# Editing a minibinder against Rpo11

The target was DNA-directed RNA polymerase subunit Rpo11 from unclassified Candidatus Heimdallarchaeota.

Target sequence: MKPMQIKVQAMEKNYIRFQVTEDPHTLFNLLRILTLEEDGVILAGYARDRTFEESLIFQIRTEGDIKPQDVLIKASRKLIENTEQFKKAFEDEYL

Starting binder: SPSTKEEVIEIIEEMIEKVGDKDPEKREKLEEILEKVEEIEDDPDNDEEFLKLLLKAKLVYFS

Predicted structure:
Amino acid sequence: MKPMQIKVQAMEKNYIRFQVTEDPHTLFNLLRILTLEEDGVILAGYARDRTFEESLIFQIRTEGDIKPQDVLIKASRKLIENTEQFKKAFEDEYL
Amino acid sequence: SPSTKEEVIEIIEEMIEKVGDKDPEKREKLEEILEKVEEIEDDPDNDEEFLKLLLKAKLVYFS
Repeated sequence: MKPMQIKVQAMEKNYIRFQVTEDPHTLFNLLRILTLEEDGVILAGYARDRTFEESLIFQIRTEGDIKPQDVLIKASRKLIENTEQFKKAFEDEYL
Repeated sequence: SPSTKEEVIEIIEEMIEKVGDKDPEKREKLEEILEKVEEIEDDPDNDEEFLKLLLKAKLVYFS
């Protein structure tokens, strides 16, 4: 199955840009916030595309020798850790 | 130094472990994505595909 939900629009030394065709607003906005916590990030953006499609644009710009892919990976690890902490706390309240 | 492929594999493997047996359909979808990642050669020229698969896995995991 091809990855129809995500298209890479740009991938450069200090910049990545993805188009996401479904609306995981909470997920990619949280990812944007986590990305901004990393050193060397000068832009982390998450905005709706203005076309008919309700697709979203996720982008990262870094400076220096900081690679956007490394930033994305670090933010992704934090995302998994944070979400599990939230889910676990929620479950403990009902159990 | 860090291989993007190796890091993506580790993240997807963690997702699969955390899903466990709680959601077999989600687990199976994540395992299919992991298999696709493992089939791609570990080369910086493929980093675009590794990152796409990572983001796809996150969409599955949080669905």

All structures and binding changes described here were predicted by a computational model, and none was measured.

## Step 1: E48F, L51I, L59Q and Y61W

There was reason to expect that E48F, L51I, L59Q and Y61W together weakened binding. Binder Q59 hydrogen-bonded to the target backbone at M4 and E22, but gave up the leucine's packing against target I6, L27 and F28. Binder I51 lost target M11 and F18, while the unedited L55 lost target F28 and L72. This loss of hydrophobic contact may have outweighed gains such as F48 reaching target I16 and W61 bonding to target T83. The starting binder remained the template, the best design so far and the basis for the next edits.

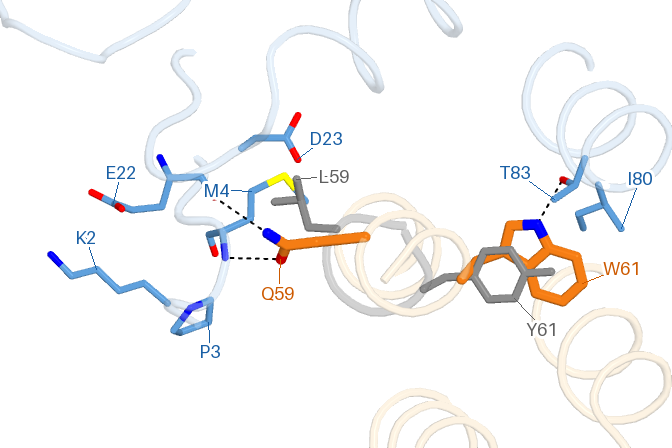
L59Q and Y61W near target M4, E22, I80 and T83, with old side chains in gray, new ones in orange and target residues in blue. These views use one predicted model apiece and draw its polar contacts as dashes; only those that persist from model to model count as bonds in the text.

## Step 2: E7V and K56D

For E7V and K56D, the prediction was looser binding than the template's. Binder E7, in helix 1, had formed a salt bridge with target R77, while K56 only grazed target I6. The variant could not be placed reliably on the target. Valine cannot form that bridge, a plausible cost, although K56D may also have contributed. Neither edit was kept.

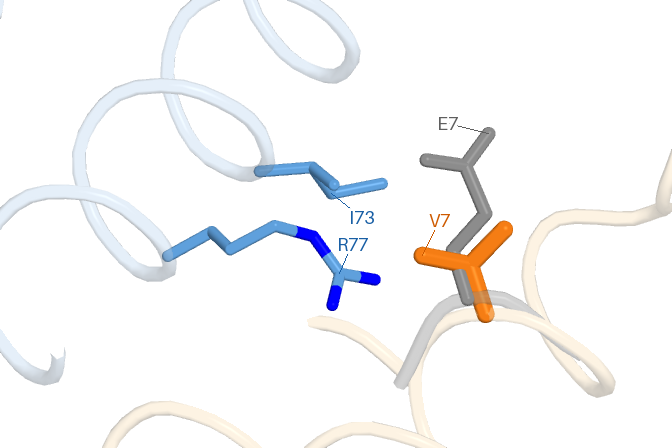
E7V beside target I73 and R77.

## Step 3: D47Y

With D47Y, the binder appeared in the model to hold the target less tightly. Binder D47, in helix 3, had made only glancing contact with target M11 and Q69. The tyrosine variant had no dependable bound arrangement, so the contacts offered no explanation. The template stood.

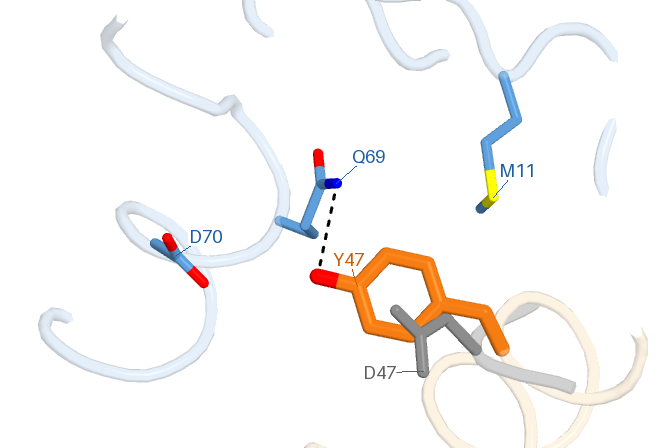
D47Y near target M11, Q69 and D70.

## Step 4: E10D and L54T

E10D and L54T together were expected to make binding much weaker. Binder E10 had paired with target R77, and L54 had brushed target I73 and S76. A shorter acid might reach the arginine poorly, and threonine is less suited to helices than leucine, but the variant's placement was too uncertain to support either idea. Both edits were dropped.

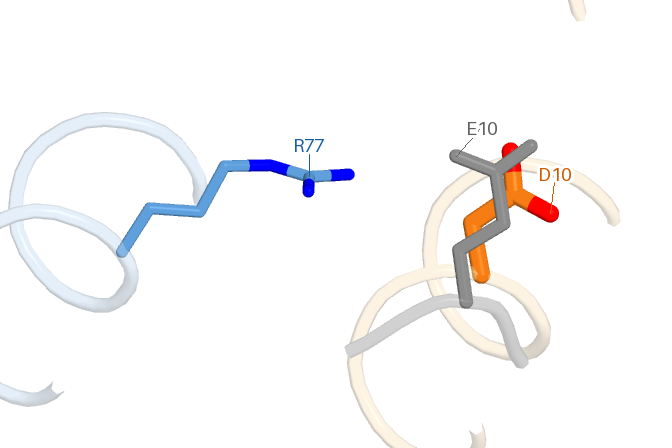
E10D beside target R77.

## Step 5: K56A

As for K56A, the binder was predicted to bind about as well as the template. Lysine and alanine alike made only marginal contact with target I6, suggesting that the long, charged side chain added little here. The template retained K56.

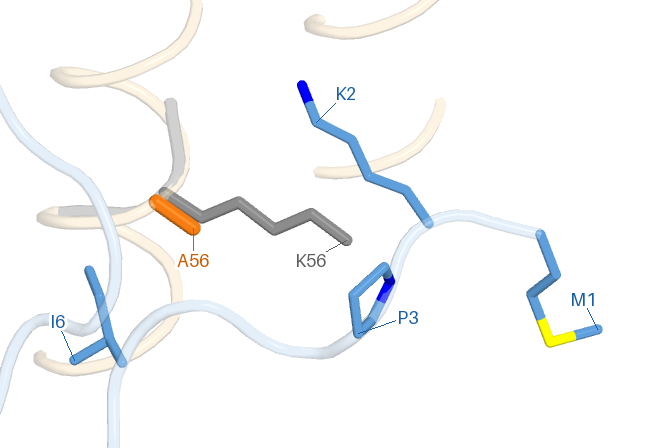
K56A near target M1, K2, P3 and I6.

## Step 6: E7D

With E7D, the modelled binder appeared to bind more tightly. Binder D7 did what the glutamate had done: it rested against target I73, formed a salt bridge with R77 and lay near the like-charged D70. The shorter acid may have held the bridge with less flexibility to lose, but the unchanged contacts did not explain the gain. This variant became the template.

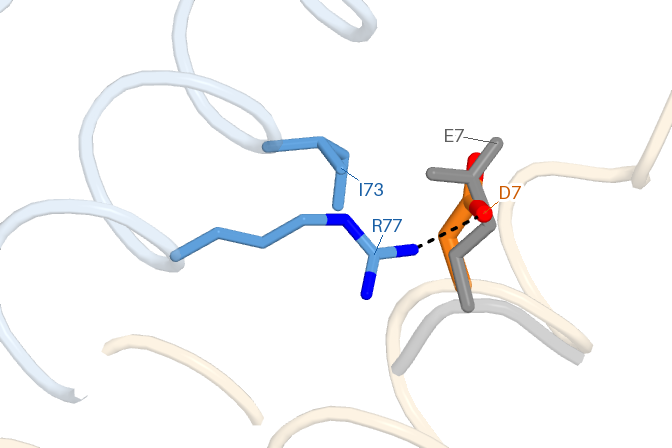
E7D beside target I73 and R77.

## Step 7: D47Y

There was reason to expect that D47Y, now on the E7D template, made binding much weaker. In this template, binder D47 lay against target M11 and hydrogen-bonded to Q69. The bulky ring may have disrupted that fit, though the model found no convincing placement for the variant. The edit was set aside.

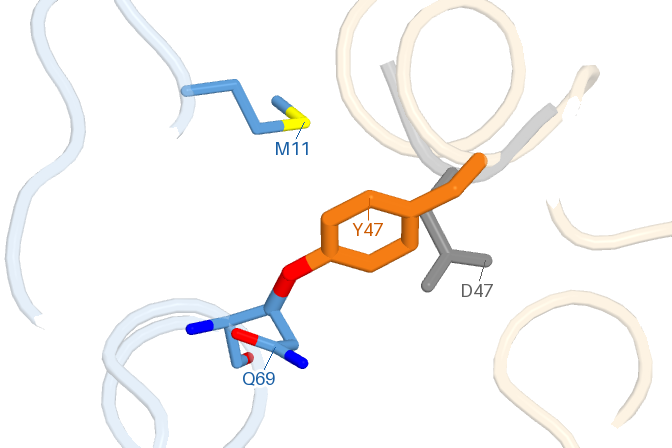
D47Y beside target M11 and Q69.

## Step 8: Y61K

For Y61K, the prediction was far looser binding. Binder Y61, near the end of helix 3, had covered target I80 and T83 and hydrogen-bonded to T83. A flexible, charged lysine was probably a poor substitute for a ring offering both packing and a hydroxyl, although its own contacts could not be established. Y61 stayed.

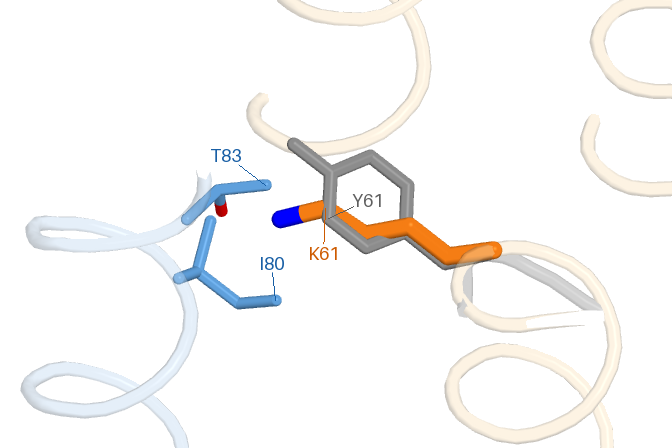
Y61K near target I80 and T83, with the variant overlaid on the template's pose.

## Step 9: P2K and D47Y

With P2K and D47Y, the binder appeared to bind much less tightly in the model. Binder P2, in a loop, had no lasting target contact, whereas the lysine brought a positive charge near target R77. Binder Y47 only skimmed target M11 and Q69, without the aspartate's hydrogen bond. D47Y alone had already fared similarly, so any added cost of charge repulsion was unclear. The template was unchanged.

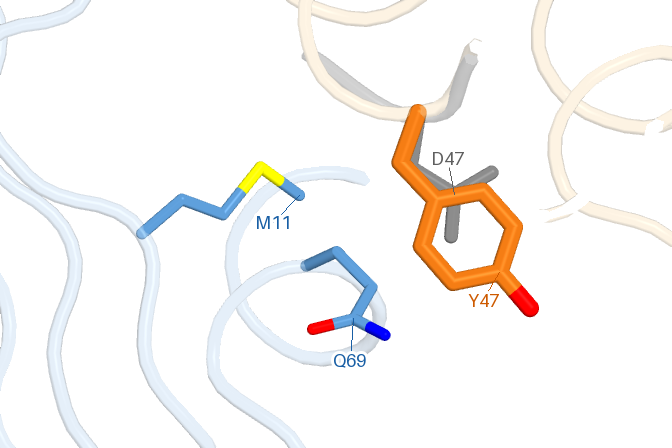
D47Y next to target M11 and Q69.

## Step 10: K26D, E48F, L54I and K56F

K26D, E48F, L54I and K56F were expected, as a set, to weaken binding greatly. Binder K26, in helix 2, had sat near target K87, so an acid there could in principle have relieved repulsion. In helix 3, E48 had contacted target V8 and M11, K56 had met target I6, and L54 had grazed target I73 and S76. Without a trustworthy model of the new complex, no edit could be singled out, and none was kept.

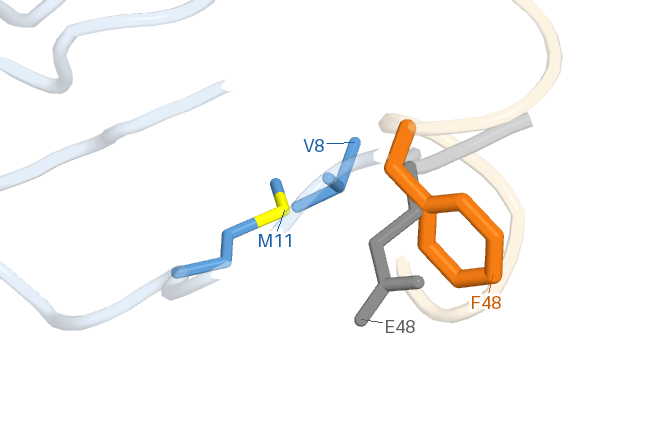
E48F beside target V8 and M11.

## Step 11: E14Q, E48M, L54Q and L59Y

As for E14Q, E48M, L54Q and L59Y, this binder was predicted to bind far more loosely. Binder Y59 left the leucine's partners, target I6 and F28, lying instead against M4 and P24 and bonding to the backbone of target K2. Binder Q14 eased away from target I80, M48 retained target V8 and M11, and Q54 gained a hydrogen bond to target S76. As in step 1, new hydrogen bonds seemed not to repay lost hydrophobic packing. The set was discarded.

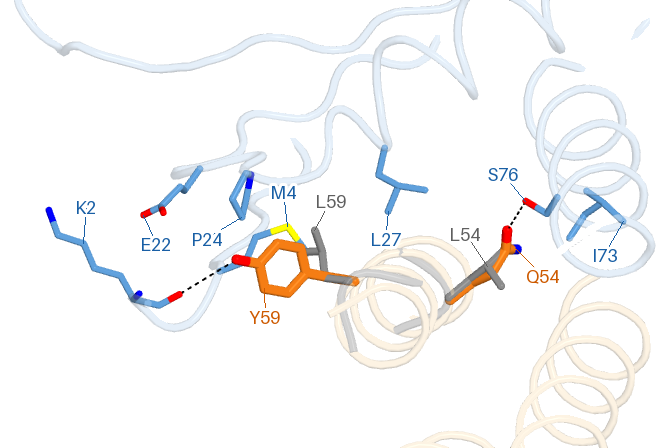
L59Y and L54Q near target K2, M4, P24, I73 and S76.

## Step 12: R27K

With R27K, the modelled binder appeared to bind about as tightly as the template. Neither side chain at this helix 2 position engaged the target consistently, and the charge was conserved. Binder L59 picked up target L27 without evident benefit. The template kept R27.

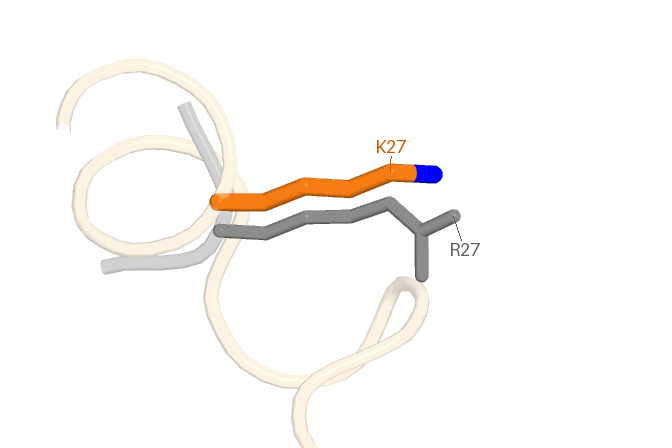
R27K, with no target residue close enough to be drawn.

## Step 13: E32R

There was reason to expect that E32R made binding neither appreciably stronger nor weaker. This helix 2 position had no stable target contact before or after, which probably explained why reversing its charge was tolerated. Binder L59 again reached target L27. The edit was not adopted.

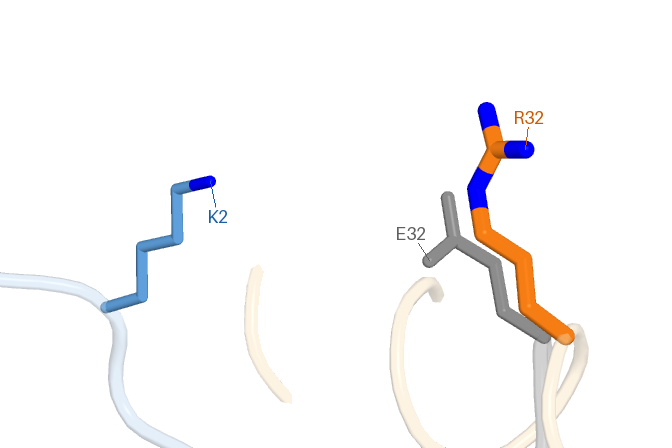
E32R shown with target K2.

## Step 14: D47F

For D47F, the prediction was looser binding. Binder F47 lay against target M11, I16 and Q69, but could not make the aspartate's hydrogen bond to Q69. Binder L51 lost target M11 and Q69, suggesting that the ring had displaced a useful neighbour. Gains farther along the helix, including binder F62 against target F90, apparently did not compensate. The template stayed as it was.

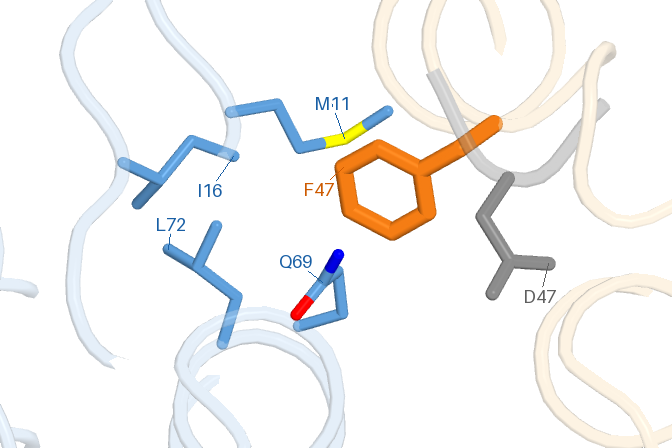
D47F among target M11, I16, Q69 and L72.

## Step 15: D47H and E48W

With D47H and E48W, the binder appeared in the model to bind far less tightly. The two acids had between them contacted target V8, M11 and Q69. Adjacent rings may have crowded that surface, but the variant's position on the target was unresolved. Neither edit was carried forward.

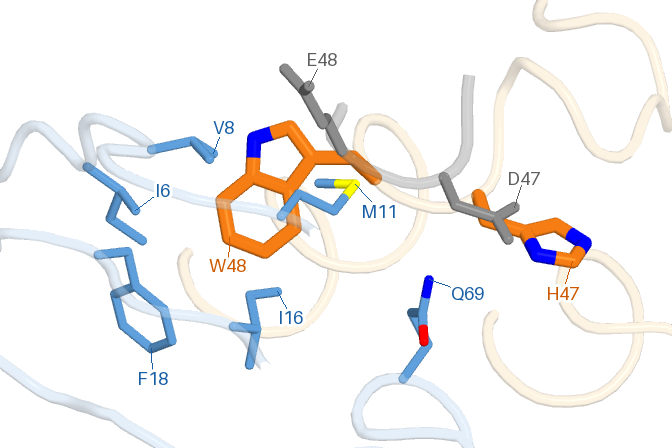
E48W and D47H near target V8, M11, I16, F18 and Q69.

## Step 16: D47Y and K58L

D47Y and K58L together were expected to strengthen binding. Binder K58 had contacted target L31 and S76 and hydrogen-bonded to S76; the leucine instead nestled against target L27, S76 and I80. Binder Y47 rested on target M11 and Q69 without the aspartate's hydrogen bond. Nearby, binder L54 settled onto target S76, L59 gained target P24 and L27 while losing I6, and F62 lost target L27.

D47Y alone had fared much worse on the same template, so K58L accounted for the reversal, perhaps because leucine suited this largely nonpolar surface better than a charge. K58L was never tried alone, leaving open whether the tyrosine helped. Both edits entered the template.

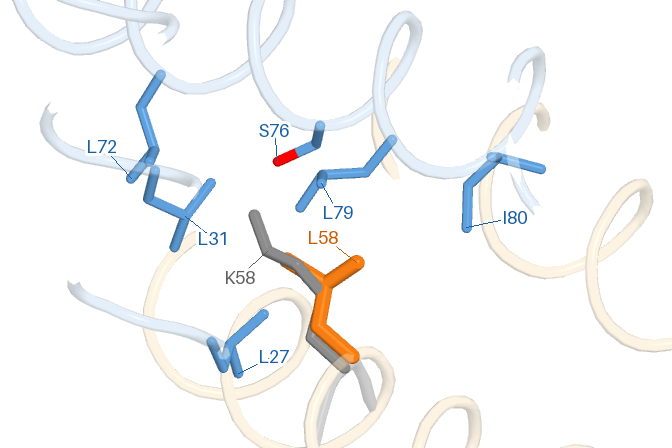
K58L among target L27, L31, L72, S76, L79 and I80.

## Step 17: R27K, K36E, F50E and K52R

As for R27K, K36E, F50E and K52R, the binder was predicted to bind more tightly. Binder R52 kept the lysine's contact with target I6 and extended to V8, while the other edited positions made no persistent target contact. Elsewhere, binder Y47 gained a hydrogen bond to target Q69, I11 reached target I73, L58 shifted from target L27 and S76 toward L79, and L59 lost target M4. The arginine's reach was one possible cause, but indirect effects of the other edits could not be excluded. All four were kept.

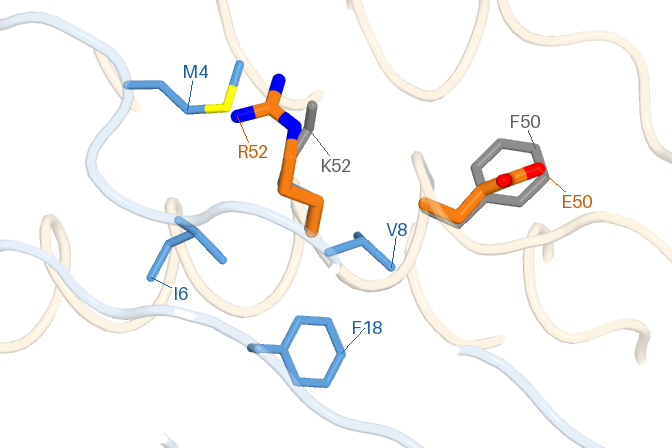
K52R and F50E shown with target M4, I6, V8 and F18.

## The design with E7D, R27K, K36E, D47Y, F50E, K52R and K58L

The step 17 variant was the best overall. It was predicted to bind far more strongly than the starting binder, and its interface was modelled with confidence.

Final binder: SPSTKEDVIEIIEEMIEKVGDKDPEKKEKLEEILEEVEEIEDDPDNYEEELRLLLKALLVYFS

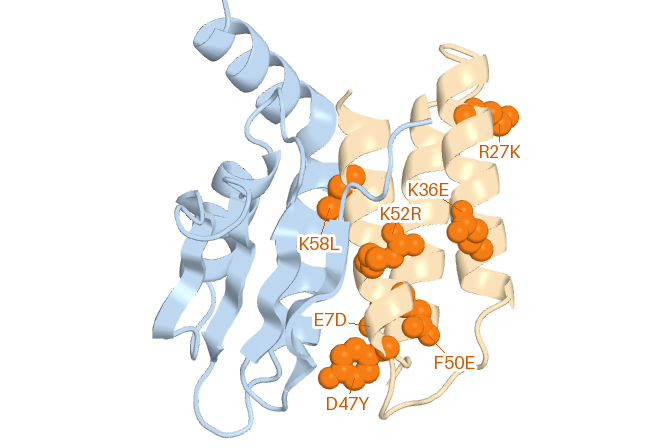
The whole final complex, with the target in pale blue, the binder in pale orange and side chains that differ from the start as orange spheres.

## What this target wanted from a binder

The predictions favored a hydrophobic face on binder helix 3. L51 met target M11 and F18; L55 met target I6, F18, F28 and L72; L59 met target I6, L27 and F28; and F62 met target L27, L79 and F90. Leucine was preferred to lysine at binder position 58, at least alongside Y47. Tyrosine was strongly preferred to lysine at 61, where it covered target I80 and bonded to T83.

On helix 1, the predictions favored acids facing target R77: aspartate at 7, with glutamate retained at 10. Binder E14, M15 and K18 added packing around target I80. Single edits at binder positions 27, 32 and 56 made little difference.

The model argued against trading hydrophobic packing for hydrogen bonds, and against rings at binder position 47 while K58 remained. Every variant replacing binder E48, L54 or L59 also fared worse, though always with other edits present. Position 47 was best judged in context, since the predictions favored a tyrosine there only in designs that also carried L58.